The target is the Halobacterial output domain-containing protein from Halobacteria.

Target sequence: MTFNRETGTYWAEFDGCALQPAVAVVYAVAEASQTDPLSLPPLQSVLDAEALNALVETNKNSQSQTDITVSFEYADHHVVLKEHGRIVITPPSAENR

Starting nanobody, numbered sequentially along the chain: QVQLVESGGGLVQAGGSLRLSCAASGRTSGILFMGWFRQAPGKEREIVGAIARRGRAEYYADSVRGRVTISRDYAQNTVYLQMNSLKPEDTAVYYCAAIARRPGSSSYSPGYLHYWGQGTQVTVSS

Predicted structure:
């Protein structure tokens, strides 16, 4: 995982074919915040896996070439999950605690 | 079994803003996500943005990231699409969609039902 000073974001990649995205997100946020992954809130509270699967199937059936990004707030970080296993994490702003 | 009522489409100048809304009624308890798709003449229908009924995740096409915001009103089963900095290439028919779990399906044998609104025209002039 690398930190981009120009954007103030952490960038990570994972093998989306072999690794569950939820696990990858939790570990990436834990690394960015230097905390124990077991101390983070459950990802299910912010990301409904069944809804994501239904959306992906609907988009694939549309035959569009449009990539989808998923964005959400998790553990006070803004998380963007991109296709092909890319994760971008924006840490909390100091003014918002 | 789900009815979708769309509003907010119309004609707008390039650089302008528009807010679409879509209210779901009927048997809404099985809805997994609601969102917006669009189709320009001669093109495939594409996602614009969606939001899950549970959780806080927002889903966007890369082509519109940073210019649109999807939000919801849980009490009214309503989703909104705020579109800013509109361009002529955003001209399309915008369809509200709701995707629901098929009655009788389970987490081990999922099936989905797709509900679509009639569409609302958004036209962005230069």
């Amino acid at each position: 995982m690398t930190f981009n000073r120009e954007t103030g974001t952490y960038w990570a990649e994972f093998d989306g074919c072999a690794l569950q995205p939820a696990v990858a997100v939790v570990y990436a946020v834990a690394e960015a915040s230097q905390t124990d992954p077991l101390s983070l809130p459950p990802l299910q509270s912010v990301l409904d896996a069944e809804a994501l699967n239904a959306l992906v199937e609907t988009n694939k059936n549309s035959q569009s070439q449009t990539d989808i990004t998923v964005s959400f707030e998790y553990a006070d970080h803004h998380v963007v999950l991109k296709e092909h296993g890319r994760i971008v994490i924006t840490p909390p702003s100091a003014e918002n605690r | 079994q789900v009815q979708l009522v769309e509003s907010g489409g119309g004609l707008v100048q390039a650089g302008g803003s528009l807010r679409l809304s879509c209210a779901a009624s009927g048997r809404t308890s099985g809805i997994l996500f609601m969102g917006w798709f669009r189709q320009a003449p001669g093109k495939e229908r594409e996602i614009v943005g969606a939001i899950a009924r549970r959780g806080r995740a927002e889903y966007y096409a890369d082509s519109v990231r940073g210019r649109v915001t999807i939000s919801r009103d849980y009490a009214q089963n309503t989703v909104y699409l705020q579109m800013n900095s509109l361009k002529p290439e955003d001209t399309a028919v915008y369809y509200c969609a709701a995707i629901a779990r098929r009655p009788g399906s389970s987490s081990y044998s999922p099936g989905y039902l797709h509900y679509w609104g009639q569409g609302t025209q958004v036209t962005v002039s230069s």

All structures and binding outcomes here are computed estimates, and none has been measured.

Problem: Judge the design with binder tyrosine 59 to leucine, in CDR2. Does predicted binding drop?

Solution: No, it climbs, and this design becomes the incumbent, the best so far and the basis for further mutation. Tyr59 packs against the target's Leu52, Leu55 and Val70; Leu59 keeps Leu55 and Val70 and trades Leu52 for Ile68. A compact aliphatic side chain seems to suit this hydrophobic patch, even though binder Arg56 and Tyr60 lose some hydrogen bonding.

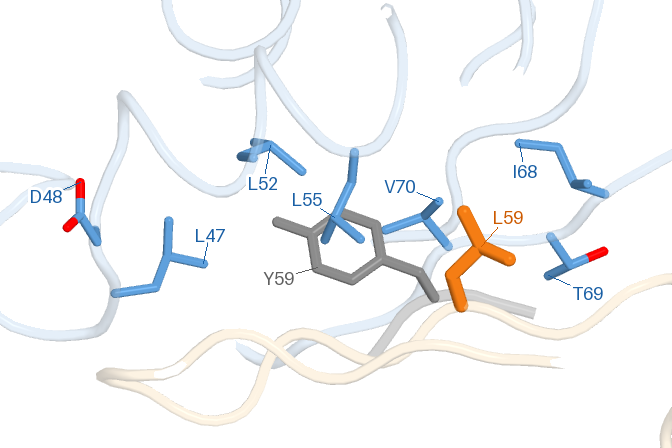
Tyrosine 59 to leucine, with the old side chain gray, the new one orange, and target residues including Leu52, Leu55, Ile68 and Val70 blue. Dashes in these pictures mark polar contacts in a single prediction; a bond that most other predictions lack is treated as absent in the text.

Problem: Might serine 29 to phenylalanine, in CDR1, make this a weaker binder?

Solution: Not weaker, just about equivalent in the prediction, so the incumbent stays. Neither side chain makes lasting contact with the target, which probably leaves the added ring nothing to contribute.

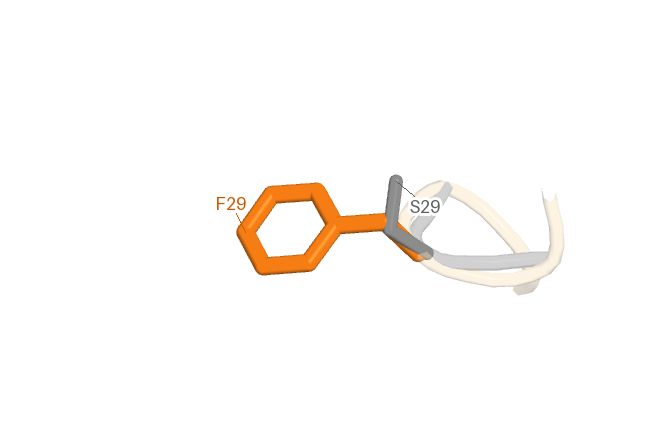
Serine 29 to phenylalanine, with no target residue near enough to draw.

Problem: Is alanine 50 to proline, in the binder's CDR2, an improvement over the incumbent?

Solution: No, it is predicted to be a large step backward. Ala50 only grazes target Leu55, and the proline design cannot be placed reliably on the target. Proline restricts the backbone and lacks an amide hydrogen, so it may distort the binder here.

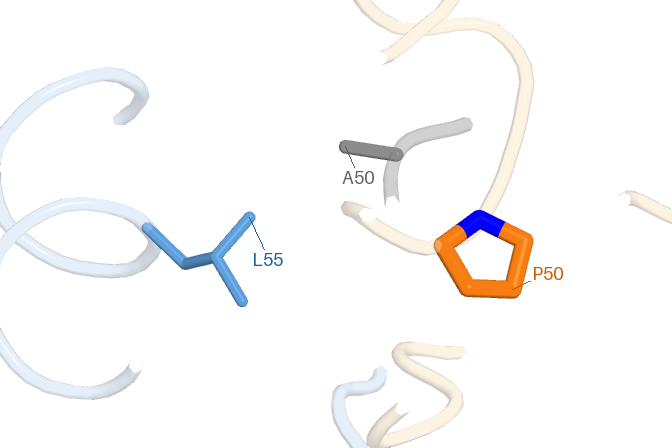
Alanine 50 to proline, overlaid on the earlier pose beside target Leu55.

Problem: Say whether glutamate 58 to aspartate, in CDR2, hurts or helps the binder.

Solution: It hurts predicted binding. Both residues make the same backbone hydrogen bond with target Ser71 and carry the same charge, so the contacts do not explain the loss.

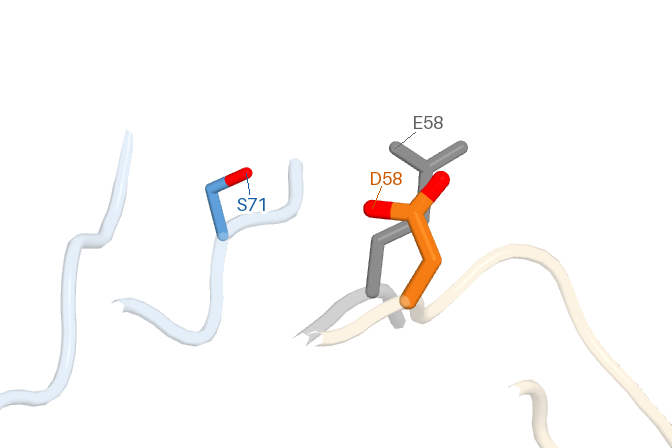
Glutamate 58 to aspartate, beside target Ser71.

Problem: Judge binder alanine 57 to glutamine, in CDR2. Does predicted binding drop?

Solution: Yes, sharply. Ala57 rests against target Phe72, whereas the glutamine design has no dependable binding geometry. A long polar side chain is probably hard to accommodate in these largely hydrophobic surroundings.

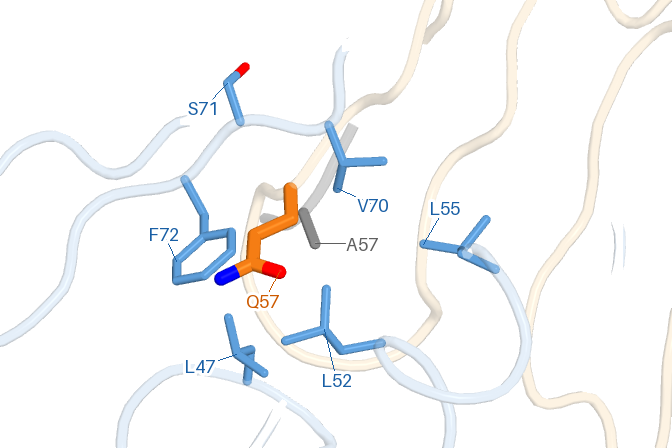
Alanine 57 to glutamine, overlaid on the earlier pose near target Leu47, Leu52, Val70 and Phe72.

Problem: Could you tell whether tyrosine 112 to phenylalanine, in CDR3, weakens the binder?

Solution: It is expected to bind about equally well, and the incumbent keeps Tyr112. Either ring lies against target Ala54, which suggests that the hydroxyl adds little.

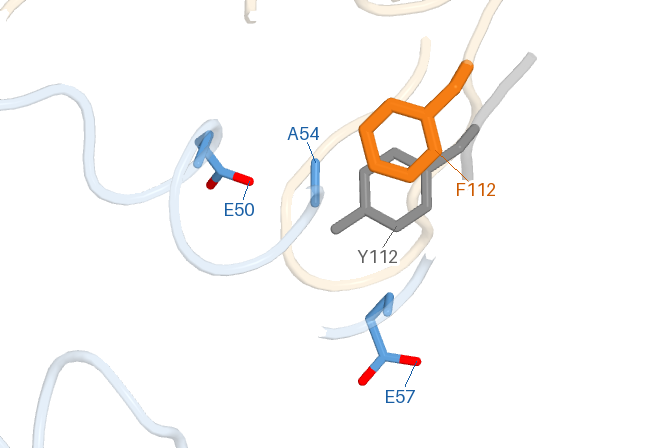
Tyrosine 112 to phenylalanine, near target Glu50, Ala54 and Glu57.

Problem: Is a design combining phenylalanine 33 to alanine in CDR1 with alanine 52 to serine and arginine 56 to lysine in CDR2 an improvement over the incumbent?

Solution: Yes, a predicted improvement, and all three mutations carry forward. Phe33 spans the target's Ala54, Leu55 and Thr58, while Ala33 keeps only Leu55. Ser52 firms up a marginal contact with target Ala51, and Lys56 settles against target Leu47, where Arg56 merely brushes Val46, Ser71 and Phe72.

Elsewhere, binder Leu32 gains target Ala54 and binder Phe37 reaches target Thr58 and Asn61, while binder Glu46 loses its hydrogen bond to target Thr66. Removing the ring may let the target helix sit closer, but no single mutation can be credited.

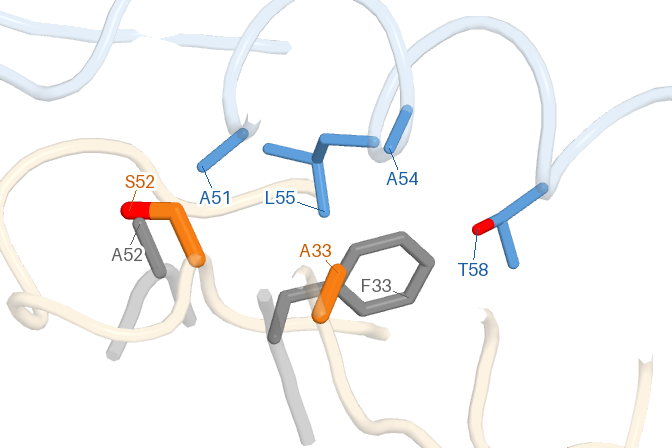
Phenylalanine 33 to alanine and alanine 52 to serine, with target Ala51, Ala54, Leu55 and Thr58.

Problem: Say whether leucine 32 to phenylalanine, leucine 59 to tyrosine and tyrosine 112 to phenylalanine, one in each CDR, together hurt or help the binder.

Solution: They hurt predicted binding badly. In the incumbent, Leu32 meets the target's Glu50, Ala51 and Ala54, Leu59 its Leu55, Ile68 and Val70, and Tyr112 its Ala54 and Glu57. The new design yields no trustworthy complex. Crowding by the larger rings at 32 and 59 is plausible, though this design cannot separate the effects.

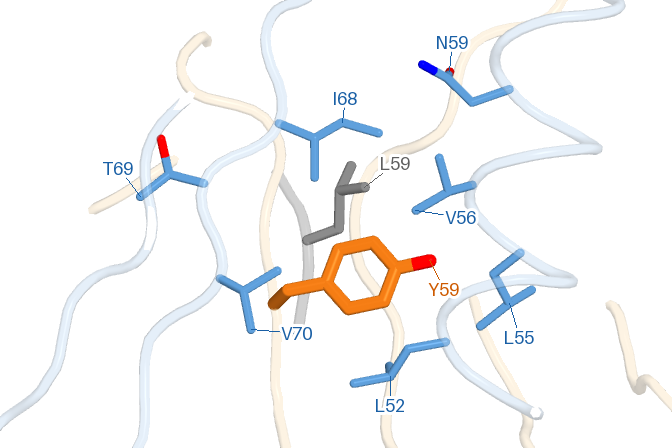
Leucine 59 to tyrosine, among target residues including Leu55, Ile68 and Val70.

Problem: Judge the binder with leucine 32 to glutamine and alanine 33 to serine in CDR1, plus tyrosine 112 to threonine in CDR3. Does predicted binding drop?

Solution: Yes, steeply. The original residues cover the target helix at Glu50, Ala51, Ala54, Leu55 and Glu57, and with their replacements the binder finds no convincing position. Losing so much nonpolar surface at once may be the cause, with each mutation's share unknown.

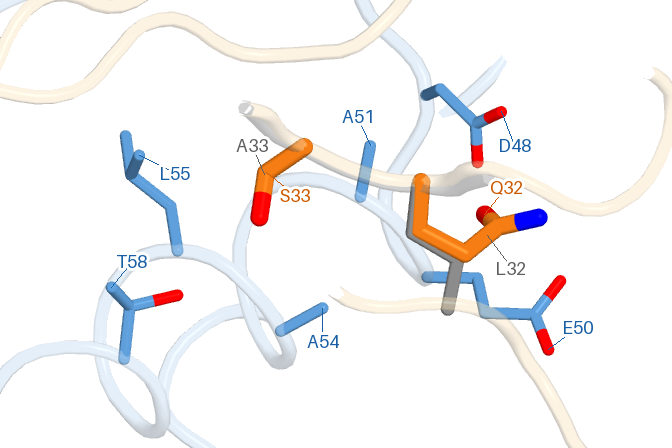
Leucine 32 to glutamine and alanine 33 to serine, overlaid on the earlier pose near target Glu50, Ala51, Ala54 and Leu55.

Problem: Would leucine 32 to aspartate, in CDR1, make this a weaker binder?

Solution: Yes, weaker as modelled. Leu32 packs against target Glu50, Ala51 and Ala54, which Asp32 hardly reaches. Binder Lys56 also loses target Leu47, and gains such as a salt bridge from binder Arg54 to target Asp48 do not compensate. The helix surface appears to prefer leucine's nonpolar bulk.

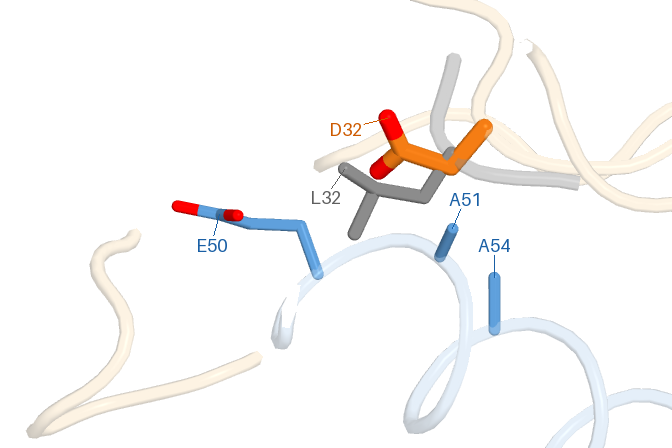
Leucine 32 to aspartate, facing target Glu50, Ala51 and Ala54.

Problem: Is binder arginine 53 to tyrosine, in CDR2, an improvement over the incumbent?

Solution: No, it is a predicted step backward. Arg53 forms salt bridges with target Asp48 and Glu50, while Tyr53 holds no stable contact. A neutral ring presumably cannot replace a positive charge beside these acidic residues.

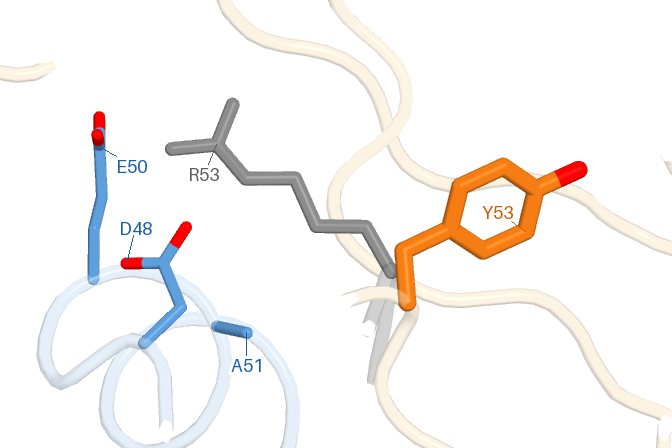
Arginine 53 to tyrosine, near target Asp48, Glu50 and Ala51.

Problem: Say whether leucine 59 to arginine, in CDR2, hurts or helps the binder.

Solution: It hurts greatly in the prediction. Leu59 nestles among target Leu55, Ile68 and Val70, and with arginine no reliable arrangement emerges. Burying a long, charged side chain among hydrocarbon groups is likely to be costly.

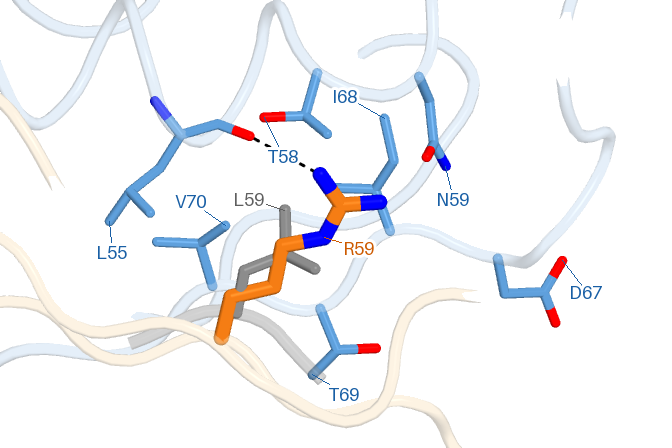
Leucine 59 to arginine, with target residues including Leu55, Ile68 and Val70.

Problem: Judge the binder with leucine 32 to tyrosine in CDR1, plus serine 107 to proline and tyrosine 112 to alanine in CDR3. Does predicted binding drop?

Solution: Yes, it drops. Tyr32 retains leucine's target partners, Pro107 skims target Glu50 where Ser107 skims Gln20, and Ala112 gives up target Ala54 and Glu57. Binder framework residues Phe37 and Arg45 also lose target Asn61, although binder Glu46 and His114 gain hydrogen bonds. The decline cannot be assigned to one mutation.

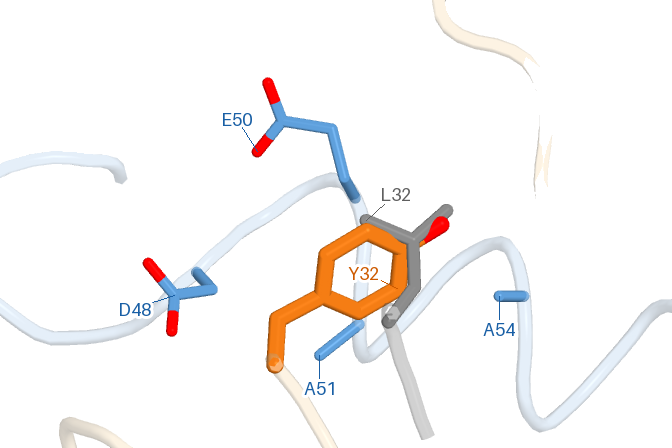
Leucine 32 to tyrosine, beside target Asp48, Glu50, Ala51 and Ala54.

Problem: Might leucine 59 to tyrosine, on its own in CDR2, weaken the binder?

Solution: Yes, it is predicted to be far weaker. Leucine's packing with target Leu55, Ile68 and Val70 gives way to an uncertain pose, so this mutation could suffice to explain the earlier triple design containing it. Yet Tyr59 does fit in the starting design. Perhaps the mutations since adopted at 33, 52 and 56 seat the binder in a way that leaves less room for a ring.

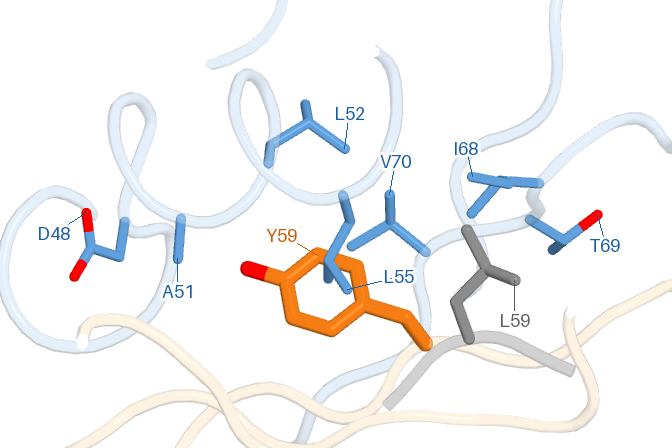
Leucine 59 to tyrosine, near target Leu52, Leu55, Ile68 and Val70.

Problem: Is binder alanine 57 to proline, in CDR2, an improvement over the incumbent?

Solution: Yes, a computed improvement, and it becomes the new incumbent. Ala57 touches target Phe72, whereas Pro57 lies against target Asp48 and Leu52. Binder Lys56 gains a backbone hydrogen bond with Asp48, and binder Ala50 and Ile99 gain target Leu55 and Thr58 respectively, while binder Leu32 and Phe37 shed some packing. Unlike glutamine, proline is compact and nonpolar, and it may hold the loop in a shape suited to backbone pairing.

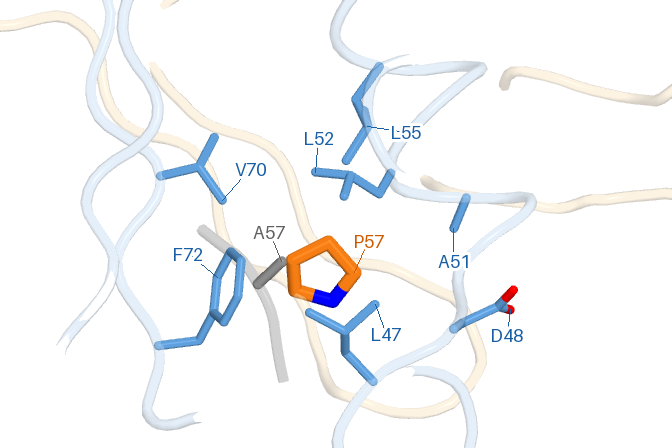
Alanine 57 to proline, with target residues including Leu47, Asp48, Leu52 and Phe72.

Problem: Say whether leucine 32 to asparagine, in CDR1, hurts or helps the binder.

Solution: It hurts predicted binding severely. Leu32 now leans only on target Glu50, yet the asparagine design cannot be positioned with confidence. Since neutral asparagine and charged aspartate both lose ground, missing nonpolar bulk is a likelier shared cause than charge repulsion.

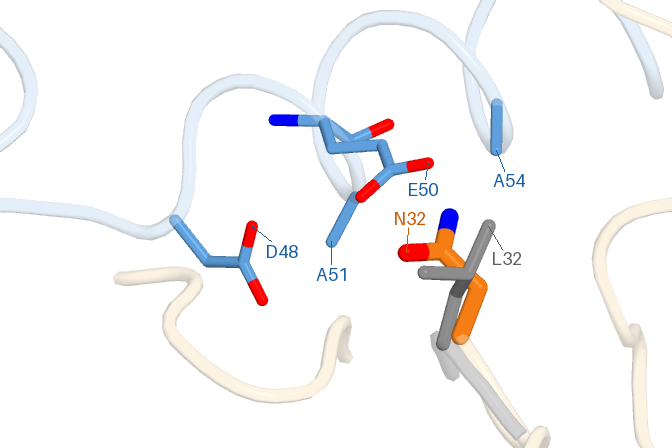
Leucine 32 to asparagine, overlaid on the earlier pose near target Asp48, Glu50, Ala51 and Ala54.

Problem: Judge binder isoleucine 99 to glutamine, in CDR3. Does predicted binding drop?

Solution: Yes, by a wide margin. Ile99 packs against target Thr58; Gln99 instead contacts target Ala54 and hydrogen bonds to its backbone, and the binder adopts a different pose. The new bond apparently cannot make up for losing the arrangement that isoleucine supports.

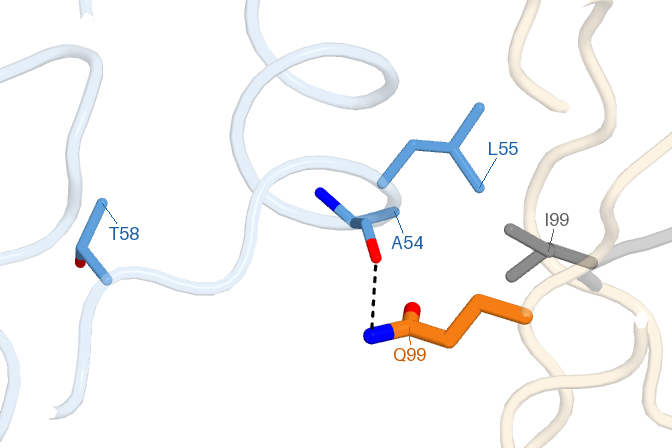
Isoleucine 99 to glutamine, near target Ala54, Leu55 and Thr58.

Problem: Could you tell whether tyrosine 112 to serine, in CDR3, makes a weaker binder?

Solution: Not weaker, just roughly equivalent as computed, and the incumbent stands. Tyr112 lies against target Ala54 and Glu57, while Ser112 makes no persistent contact. Together with the phenylalanine result, this suggests that the ring's packing contributes little.

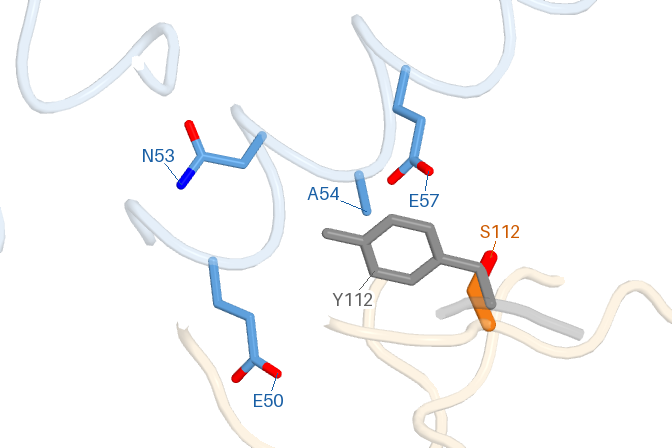
Tyrosine 112 to serine, near target Glu50, Asn53, Ala54 and Glu57.

Problem: Is a design with alanine 33 to leucine in CDR1, plus lysine 56 to tyrosine and proline 57 to tyrosine in CDR2, an improvement over the incumbent?

Solution: No, it is a major predicted step backward. In the incumbent, Ala33 meets target Leu55, Lys56 engages target Leu47 and Asp48, and Pro57 meets target Asp48 and Leu52. With all three enlarged, no credible complex forms in the model. Overcrowding is a reasonable guess, but the individual effects are unresolved.

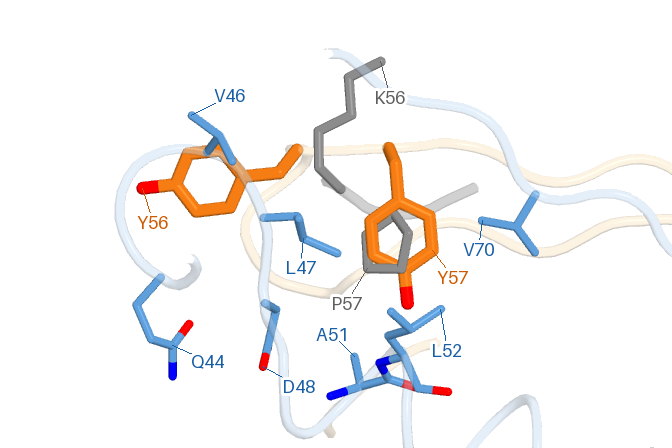
Proline 57 to tyrosine and lysine 56 to tyrosine, near target Val46, Leu47, Asp48 and Leu52.

The best design overall carries phenylalanine 33 to alanine, alanine 52 to serine, arginine 56 to lysine, alanine 57 to proline and tyrosine 59 to leucine. It is predicted to bind far better than the starting nanobody, and its interface is modelled with confidence.

Final sequence: QVQLVESGGGLVQAGGSLRLSCAASGRTSGILAMGWFRQAPGKEREIVGAISRRGKPELYADSVRGRVTISRDYAQNTVYLQMNSLKPEDTAVYYCAAIARRPGSSSYSPGYLHYWGQGTQVTVSS

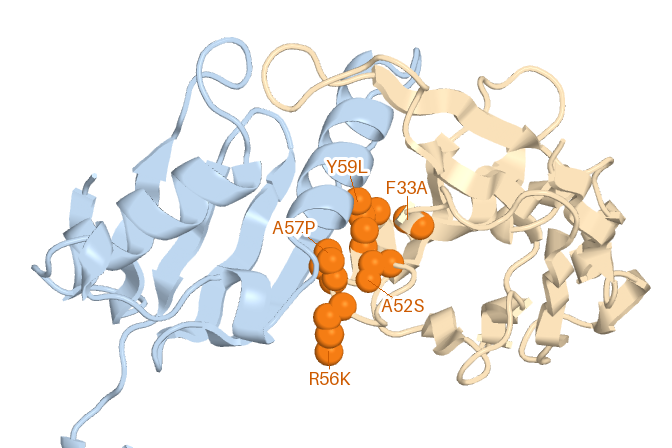
The whole final complex, with the target pale blue, the binder pale orange, and side chains that differ from the start as orange spheres.

The predictions favor a binder that covers the target's hydrophobic patch of Leu52, Leu55, Ile68 and Val70 with compact nonpolar side chains: leucine at binder position 59 and proline at 57. Along the target helix, they favor aliphatic residues, with binder Leu32 against Glu50 and binder Ile99 against Thr58. The binder's Ala33, Ser52 and Lys56 are supported only as a set. Arginine is preferred to tyrosine at binder position 53, near target Asp48 and Glu50, although its salt bridges are not among the final contacts.

Around this core, the backbone of binder Lys56 pairs with target Asp48, and those of framework Tyr60 and Asp62 pair with target Thr69 and Asp67. Binder Arg101 forms a salt bridge with target Glu50. The framework pairing and this salt bridge appear in both the starting and final designs, though no mutation tests them directly.

Binder positions 29 and 112 tolerate the single mutations tried. The predictions disfavor polar replacements at 32 and 99, arginine or tyrosine at 59, glutamine at 57, proline at 50, aspartate at 58, and added bulk at 33, 56 and 57 together.